# Computational Affinity Maturation of a Minibinder Against an HPr Family Phosphocarrier Protein

The target is an HPr family phosphocarrier protein from Kallipyga.

Target sequence: MVEKEITINNKMGLQSRAASNFVATAQHFDSDIYLEKNQVIFNGKSIMSLLSMSLSGGESVLVRCDGEDEEEALGAIEDYLNTGIHKL

Starting binder sequence: SAEARRAALRAAIEQQFDLVFVALSPTIDPSASETMRAGRDAIRYFEERPPRSDAELRRRMVEFLRRRFQ

Co-folded model of the target and the binder:
Amino acid sequence: MVEKEITINNKMGLQSRAASNFVATAQHFDSDIYLEKNQVIFNGKSIMSLLSMSLSGGESVLVRCDGEDEEEALGAIEDYLNTGIHKL
Amino acid sequence: SAEARRAALRAAIEQQFDLVFVALSPTIDPSASETMRAGRDAIRYFEERPPRSDAELRRRMVEFLRRRFQ
């Protein structure tokens, strides 16, 4: 299991298209992917879970990946949140 | 048990909703509330009318979401 706290830099946060693209990225990996905000755990492969989290720009979230490809999953999620999310 | 079967069914429905919704997302633009509502409706619809296989669930989920968003 690997984890990292990541700050969302875009104004819109993880809503709508950004959330859909996050789930699409997460779906590439066999690892379980979770986000934790305010001690509540959200499923990173569930669009309904991510939308309920209501993550805004400037907020931080703890990302956890657990599986055979956990390091690759965390790297891809970090890349998405730092750079890919801005290309929407 | 009946409870275990219901839980497995709901998990399968939720998984297929996520997969199909993401596959359709480049061509649709629903709001967060529309997406949440669609998910709850899909769970109810397929729990009341259970698919016989994962392949059937996927096919019916595609049709269900296309009718709703296209």

Every structure below is a model, and every gain, loss or neutral result is a computed estimate, not a laboratory measurement.

1. The first mutant carried L19I, in helix 1 of the binder. In the starting design, L19 packed against the target's Q27. Predicted binding was essentially unchanged, so the starting design remained the incumbent. I19 made only slight contact with Q27. Leucine and isoleucine are equally greasy and nearly equal in size, which may be why so little changed.

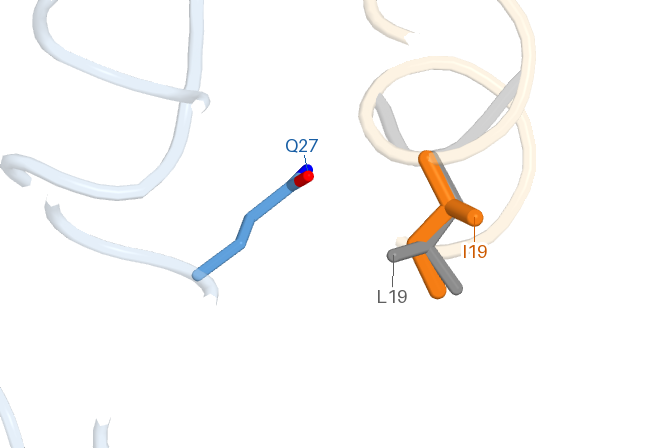
L19I on the binder, with the old side chain in gray, the new one in orange and the target's Q27 in blue. Throughout, dashed lines are the polar contacts of just the one model drawn; the text goes by what most predictions agree on, which may be fewer bonds.

2. The next mutation was E14D, also in helix 1. E14 had no lasting contact with the target, and the swap shortens the side chain by one carbon while keeping its negative charge. The mutant was predicted to bind worse, and the incumbent stayed. D14 had no lasting contact either, while the binder's M36 newly packed against the target's L51. These contacts do not explain the loss.

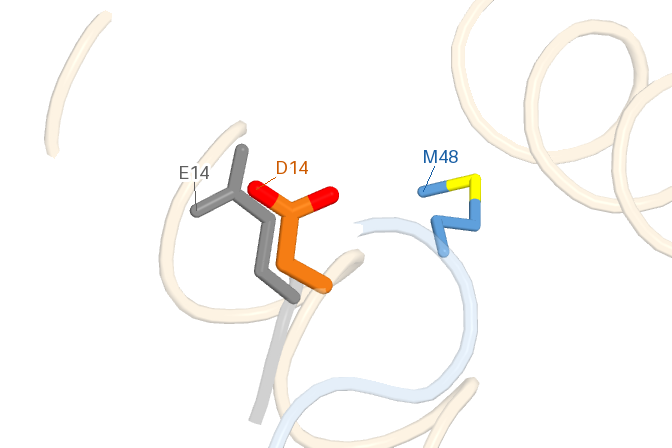
E14D on the binder, shown with the target's M48.

3. F21V changed a helix 1 residue whose aromatic ring lay against the target's I47. The modelled interface deteriorated, and F21 was kept. V21 still reached I47, but the binder's F17 lost its own contact with that residue. Elsewhere, the binder's D29 packed against the target's R17, and M36 against L51. Valine is smaller than phenylalanine and has no ring, so it probably covered the greasy I47 less fully.

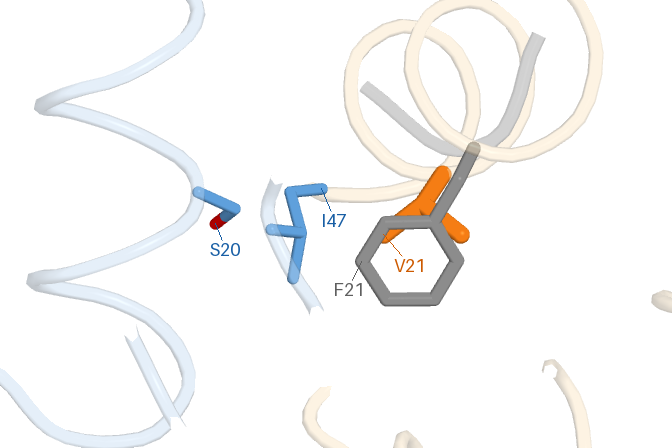
F21V on the binder, shown with the target's S20 and I47.

4. V62I added one carbon to a side chain in helix 3, where V62 had no lasting contact with the target. Predicted binding held level, and the incumbent was retained. I62 did not touch the target either. A small change between two greasy residues away from the interface would be expected to matter little.

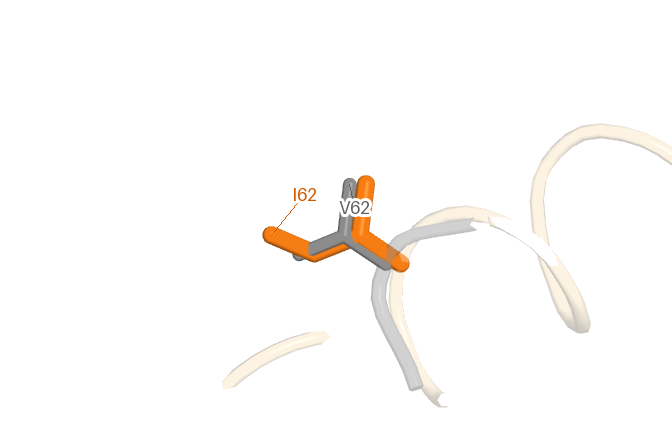
V62I on the binder, with no target residue close enough to be drawn.

5. L19E returned to the helix 1 position that packed against the target's Q27, this time replacing a greasy side chain with a negatively charged one. The mutant was predicted to bind worse and was not carried forward. E19 hardly met Q27, although the binder's A32 gained a backbone hydrogen bond to the target's S16 and M36 packed against L51. Weaker contact with Q27 cannot be the whole reason, since I19 showed the same weakening at no predicted cost. The added negative charge may have contributed.

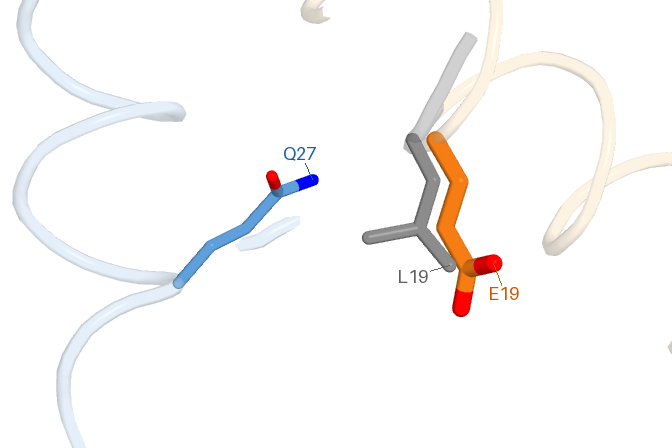
L19E on the binder, shown with the target's Q27.

6. F21S put a small polar residue in place of the helix 1 phenylalanine that packed against the target's I47. Predicted binding was weaker, and the incumbent again kept F21. S21 scarcely met I47. The binder's F17 also lost its contact with I47, and L19 lost its packing against Q27, while M36 gained contact with L51. Serine is probably too small and too polar to replace an aromatic ring beside isoleucine.

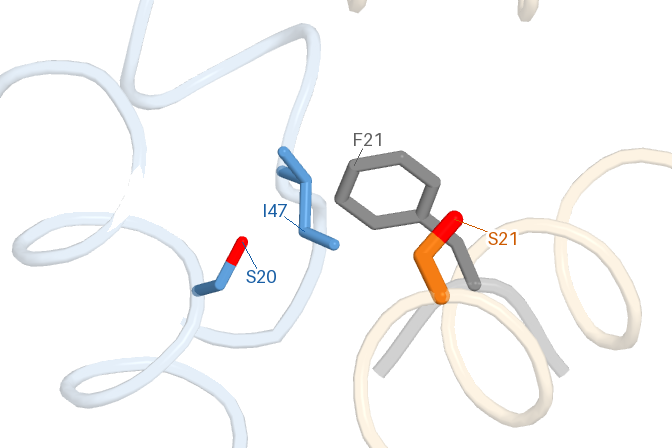
F21S on the binder, shown with the target's S20 and I47.

7. T35I changed a residue in helix 2. T35 packed against the target's I47 and L51, and the mutation replaced its hydroxyl-bearing side chain with a larger, wholly greasy one. Predicted binding was improved, and the T35I mutant became the new incumbent. I35 kept both contacts. In addition, the binder's A32 formed a backbone hydrogen bond to the target's S16, and M36 packed against L51 as well as M48. A greasier side chain likely suits a spot between isoleucine and leucine.

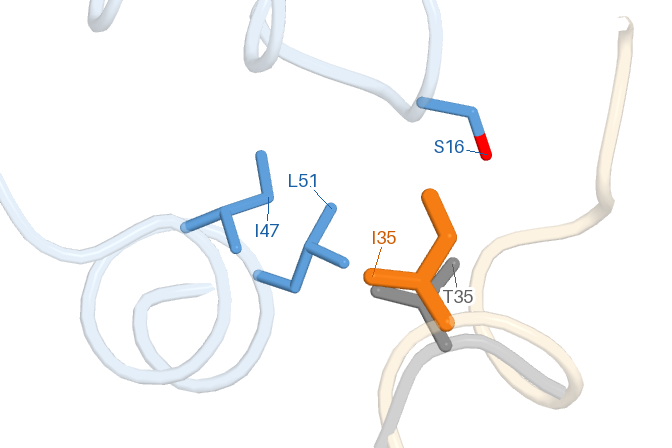
T35I on the binder, shown with the target's S16, I47 and L51.

8. E14D was then made in the new incumbent, which carried I35. As before, E14 in helix 1 had no lasting contact with the target. The mutant was again predicted to bind worse, and E14 stayed. D14 gained no lasting contact, so the contacts once more leave the result unexplained.

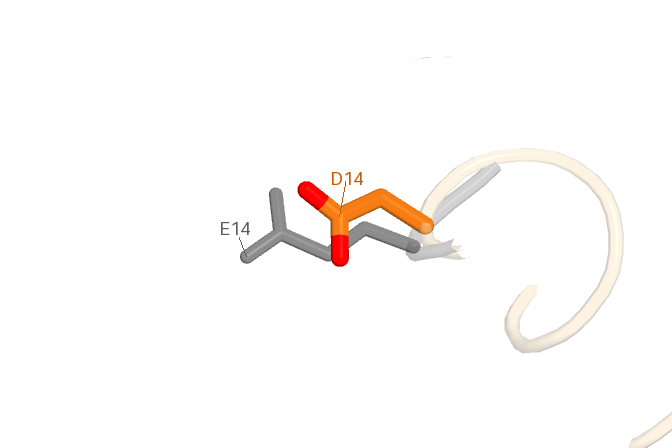
E14D on the binder carrying I35, with no target residue close enough to be drawn.

9. M36R replaced a helix 2 methionine that packed against the target's M48 and L51 with a long, positively charged side chain. The modelled interface deteriorated sharply, and the incumbent was unchanged. R36 still packed against L51 but no longer against M48. Placing a charge among greasy target residues is the likely problem, since arginine would rather stay in water.

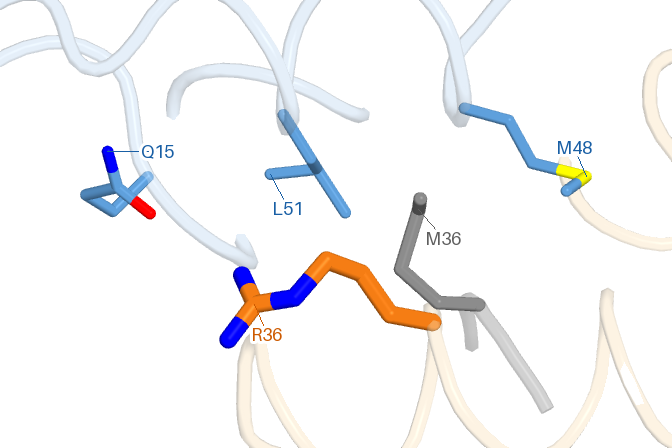
M36R on the binder, shown with the target's Q15, M48 and L51.

10. I35V trimmed one carbon from the isoleucine in helix 2 that packed against the target's I47 and L51. The mutant was predicted to bind worse, so I35 was kept. V35 still touched both residues, but the backbone hydrogen bond from the binder's A32 to the target's S16 was gone. Valine is just as greasy as isoleucine, so its smaller size is the more plausible reason, perhaps together with the lost hydrogen bond.

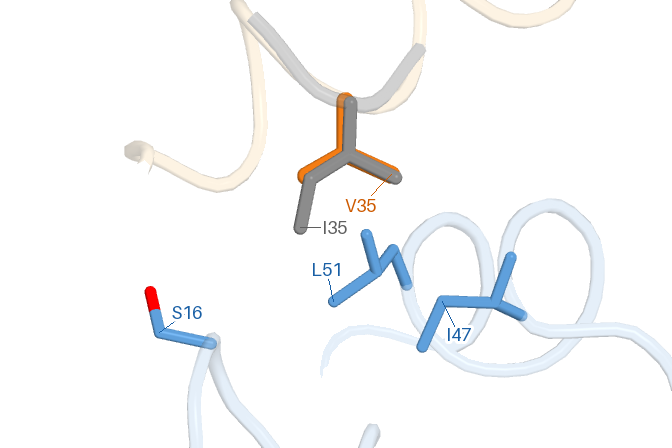
I35V on the binder, shown with the target's S16, I47 and L51.

11. D18S exchanged a negatively charged helix 1 residue for a small neutral one. D18 packed against the target's S46, its side chain hydrogen-bonded to the backbone of I47, and its own backbone hydrogen-bonded to Q27. Predicted binding was stronger, and the mutant carrying I35 and S18 became the incumbent. S18 kept the side-chain hydrogen bond to I47's backbone, but the contacts with S46 and Q27 were lost. The binder's I43 newly packed against the target's M48. One possible reason is that serine keeps a useful hydrogen bond without placing a full charge at the interface, though the mixed contacts do not settle it.

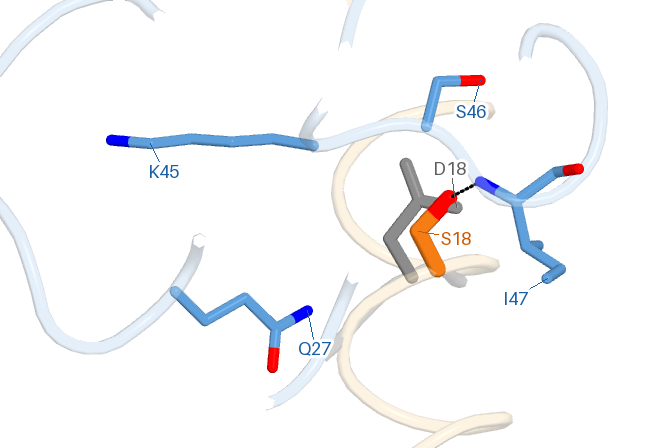
D18S on the binder, shown with the target's Q27, K45, S46 and I47.

12. L19R placed a long, positively charged side chain at the helix 1 position where L19 packed against the target's Q27. Predicted binding was about the same, and the incumbent kept L19. R19 had only slight contact with Q27, just as I19 and E19 had. The position seems to tolerate a positive charge, perhaps because a long arginine can remain in water.

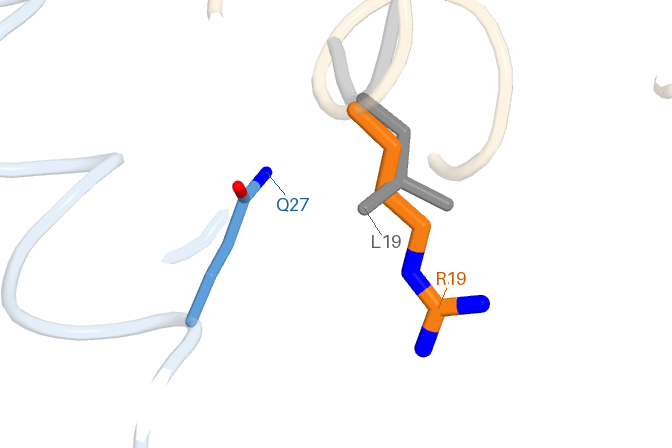
L19R on the binder, shown with the target's Q27.

13. F17I replaced another helix 1 phenylalanine, one that packed against both I47 and M48 of the target. The mutant was predicted to bind far worse and was set aside. I17 held on to M48 but lost I47. Isoleucine is greasy, so polarity is not the issue; the loss more likely reflects its smaller size and missing ring.

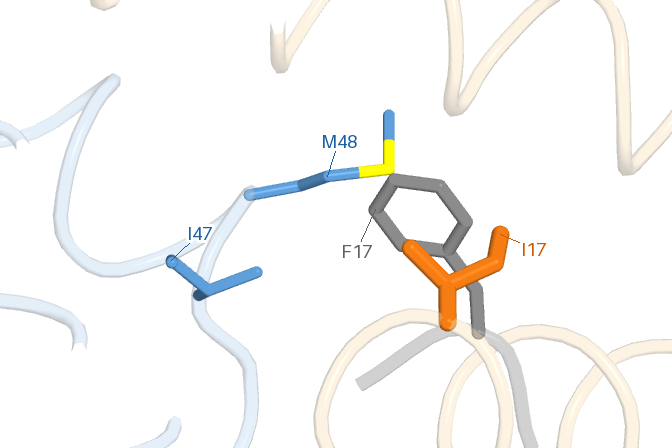
F17I on the binder, shown with the target's I47 and M48.

14. A32G removed the single methyl side chain of a residue in helix 2 that packed against the target's L51. Predicted binding did not change appreciably, and A32 stayed in the incumbent. G32 made only faint contact with S16 and L51. Alanine's methyl group is small, so its packing probably contributed little.

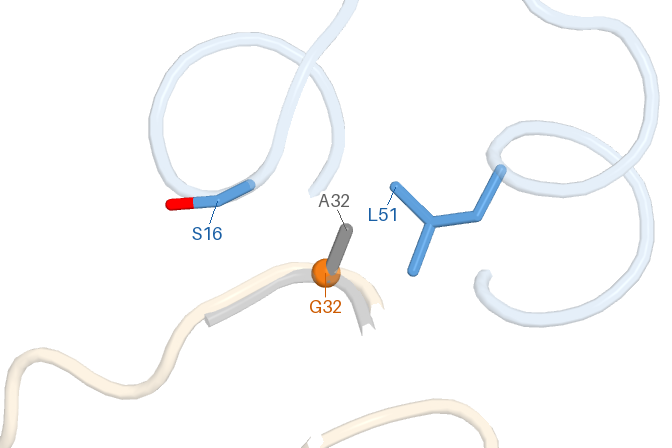
A32G on the binder, shown with the target's S16 and L51.

15. S25R introduced a large positive side chain near the end of helix 1, where S25 made a backbone hydrogen bond to the target's R17. The mutant ranked level with the incumbent, which was retained. R25 hydrogen-bonded to the target's S16 and S20 and packed against S20, but its charge sat close to the like charge of R17, and the backbone hydrogen bond was no longer present. The new contacts and the repulsion may have roughly cancelled out.

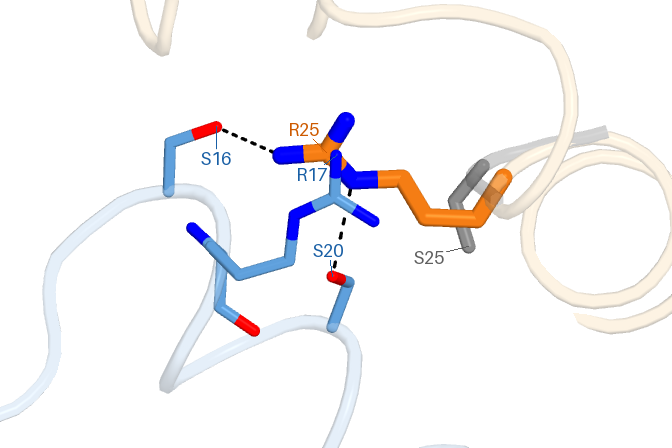
S25R on the binder, shown with the target's S16, R17 and S20.

16. M36F put an aromatic ring in place of the helix 2 methionine that packed against the target's M48 and L51. Predicted binding was reduced, and M36 was kept. F36 packed against M48 but lost L51. Phenylalanine is greasy too, so the likelier reason is that its rigid ring could not serve both neighbors as flexible methionine did.

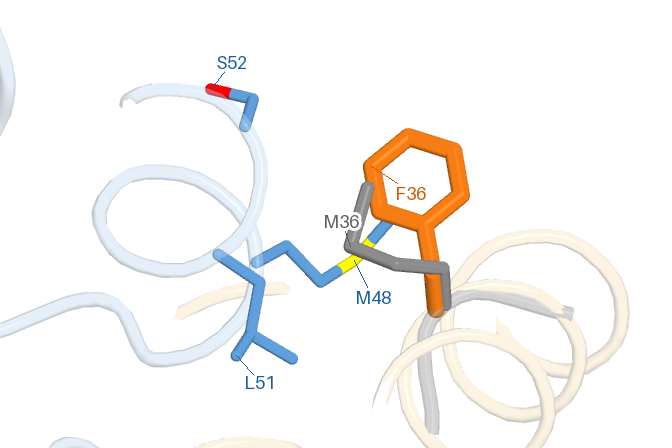
M36F on the binder, shown with the target's M48, L51 and S52.

17. E14D was made once more, now in the incumbent carrying I35 and S18. In this setting, E14 in helix 1 hydrogen-bonded to the target's S46. The modelled interface improved, and the mutant became the incumbent. D14 also hydrogen-bonded to S46, so the listed contact does not explain the gain. The same mutation was predicted to hurt twice before S18 was present, which suggests that its effect depends on the surrounding residues.

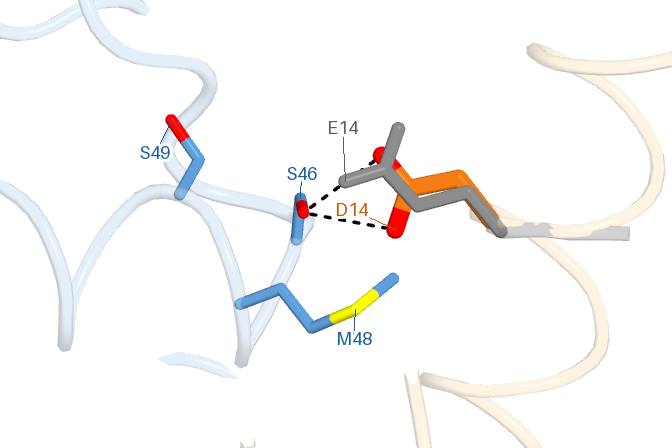
E14D on the binder carrying I35 and S18, shown with the target's S46, M48 and S49.

The overall best design was therefore the mutant combining T35I, D18S and E14D. It was predicted to bind far better than the starting design, and its modelled interface was a confident one.

Final binder sequence: SAEARRAALRAAIDQQFSLVFVALSPTIDPSASEIMRAGRDAIRYFEERPPRSDAELRRRMVEFLRRRFQ

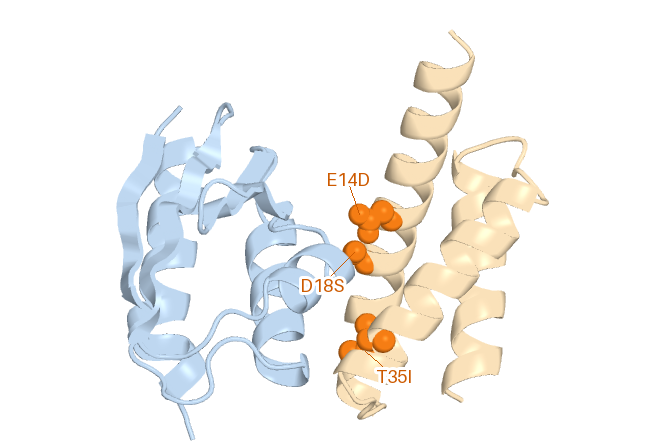
The whole final complex, with the target in pale blue, the binder in pale orange and the side chains that differ from the start as orange spheres.

**What this target wants from a binder**

The predictions favor a greasy core facing the target's I47, M48 and L51. Binder positions 17 and 21 should stay phenylalanine: every smaller replacement tried was predicted to weaken binding, most severely at 17. Position 35 favors isoleucine over both threonine and valine, so it appears to want a side chain that is both greasy and full-sized. Position 36 favors methionine, which reaches M48 and L51 together; arginine was much worse there, and phenylalanine was also worse.

Around that core, small polar groups can help. Serine was favored over aspartate at position 18, where it keeps a hydrogen bond to the backbone of I47. Aspartate at 14 was favored only once I35 and S18 were both present, so it should be judged in that setting and not treated as a general rule.

Other positions are more forgiving. Position 19 accepted leucine, isoleucine or arginine, but glutamate was predicted to be worse. Glycine at 32 and arginine at 25 made little difference, as did isoleucine at 62, away from the interface. The binder's V22, I28 and D29 also contact the target in the final model, with D29 forming a salt bridge to R17, but they were never varied, so their importance remains untested.

The main things to avoid are shrinking the aromatic residues and placing a charge against the greasy patch. A count of contacts is also a poor guide by itself: M36 gained contact with L51 in several mutants that were predicted to bind worse.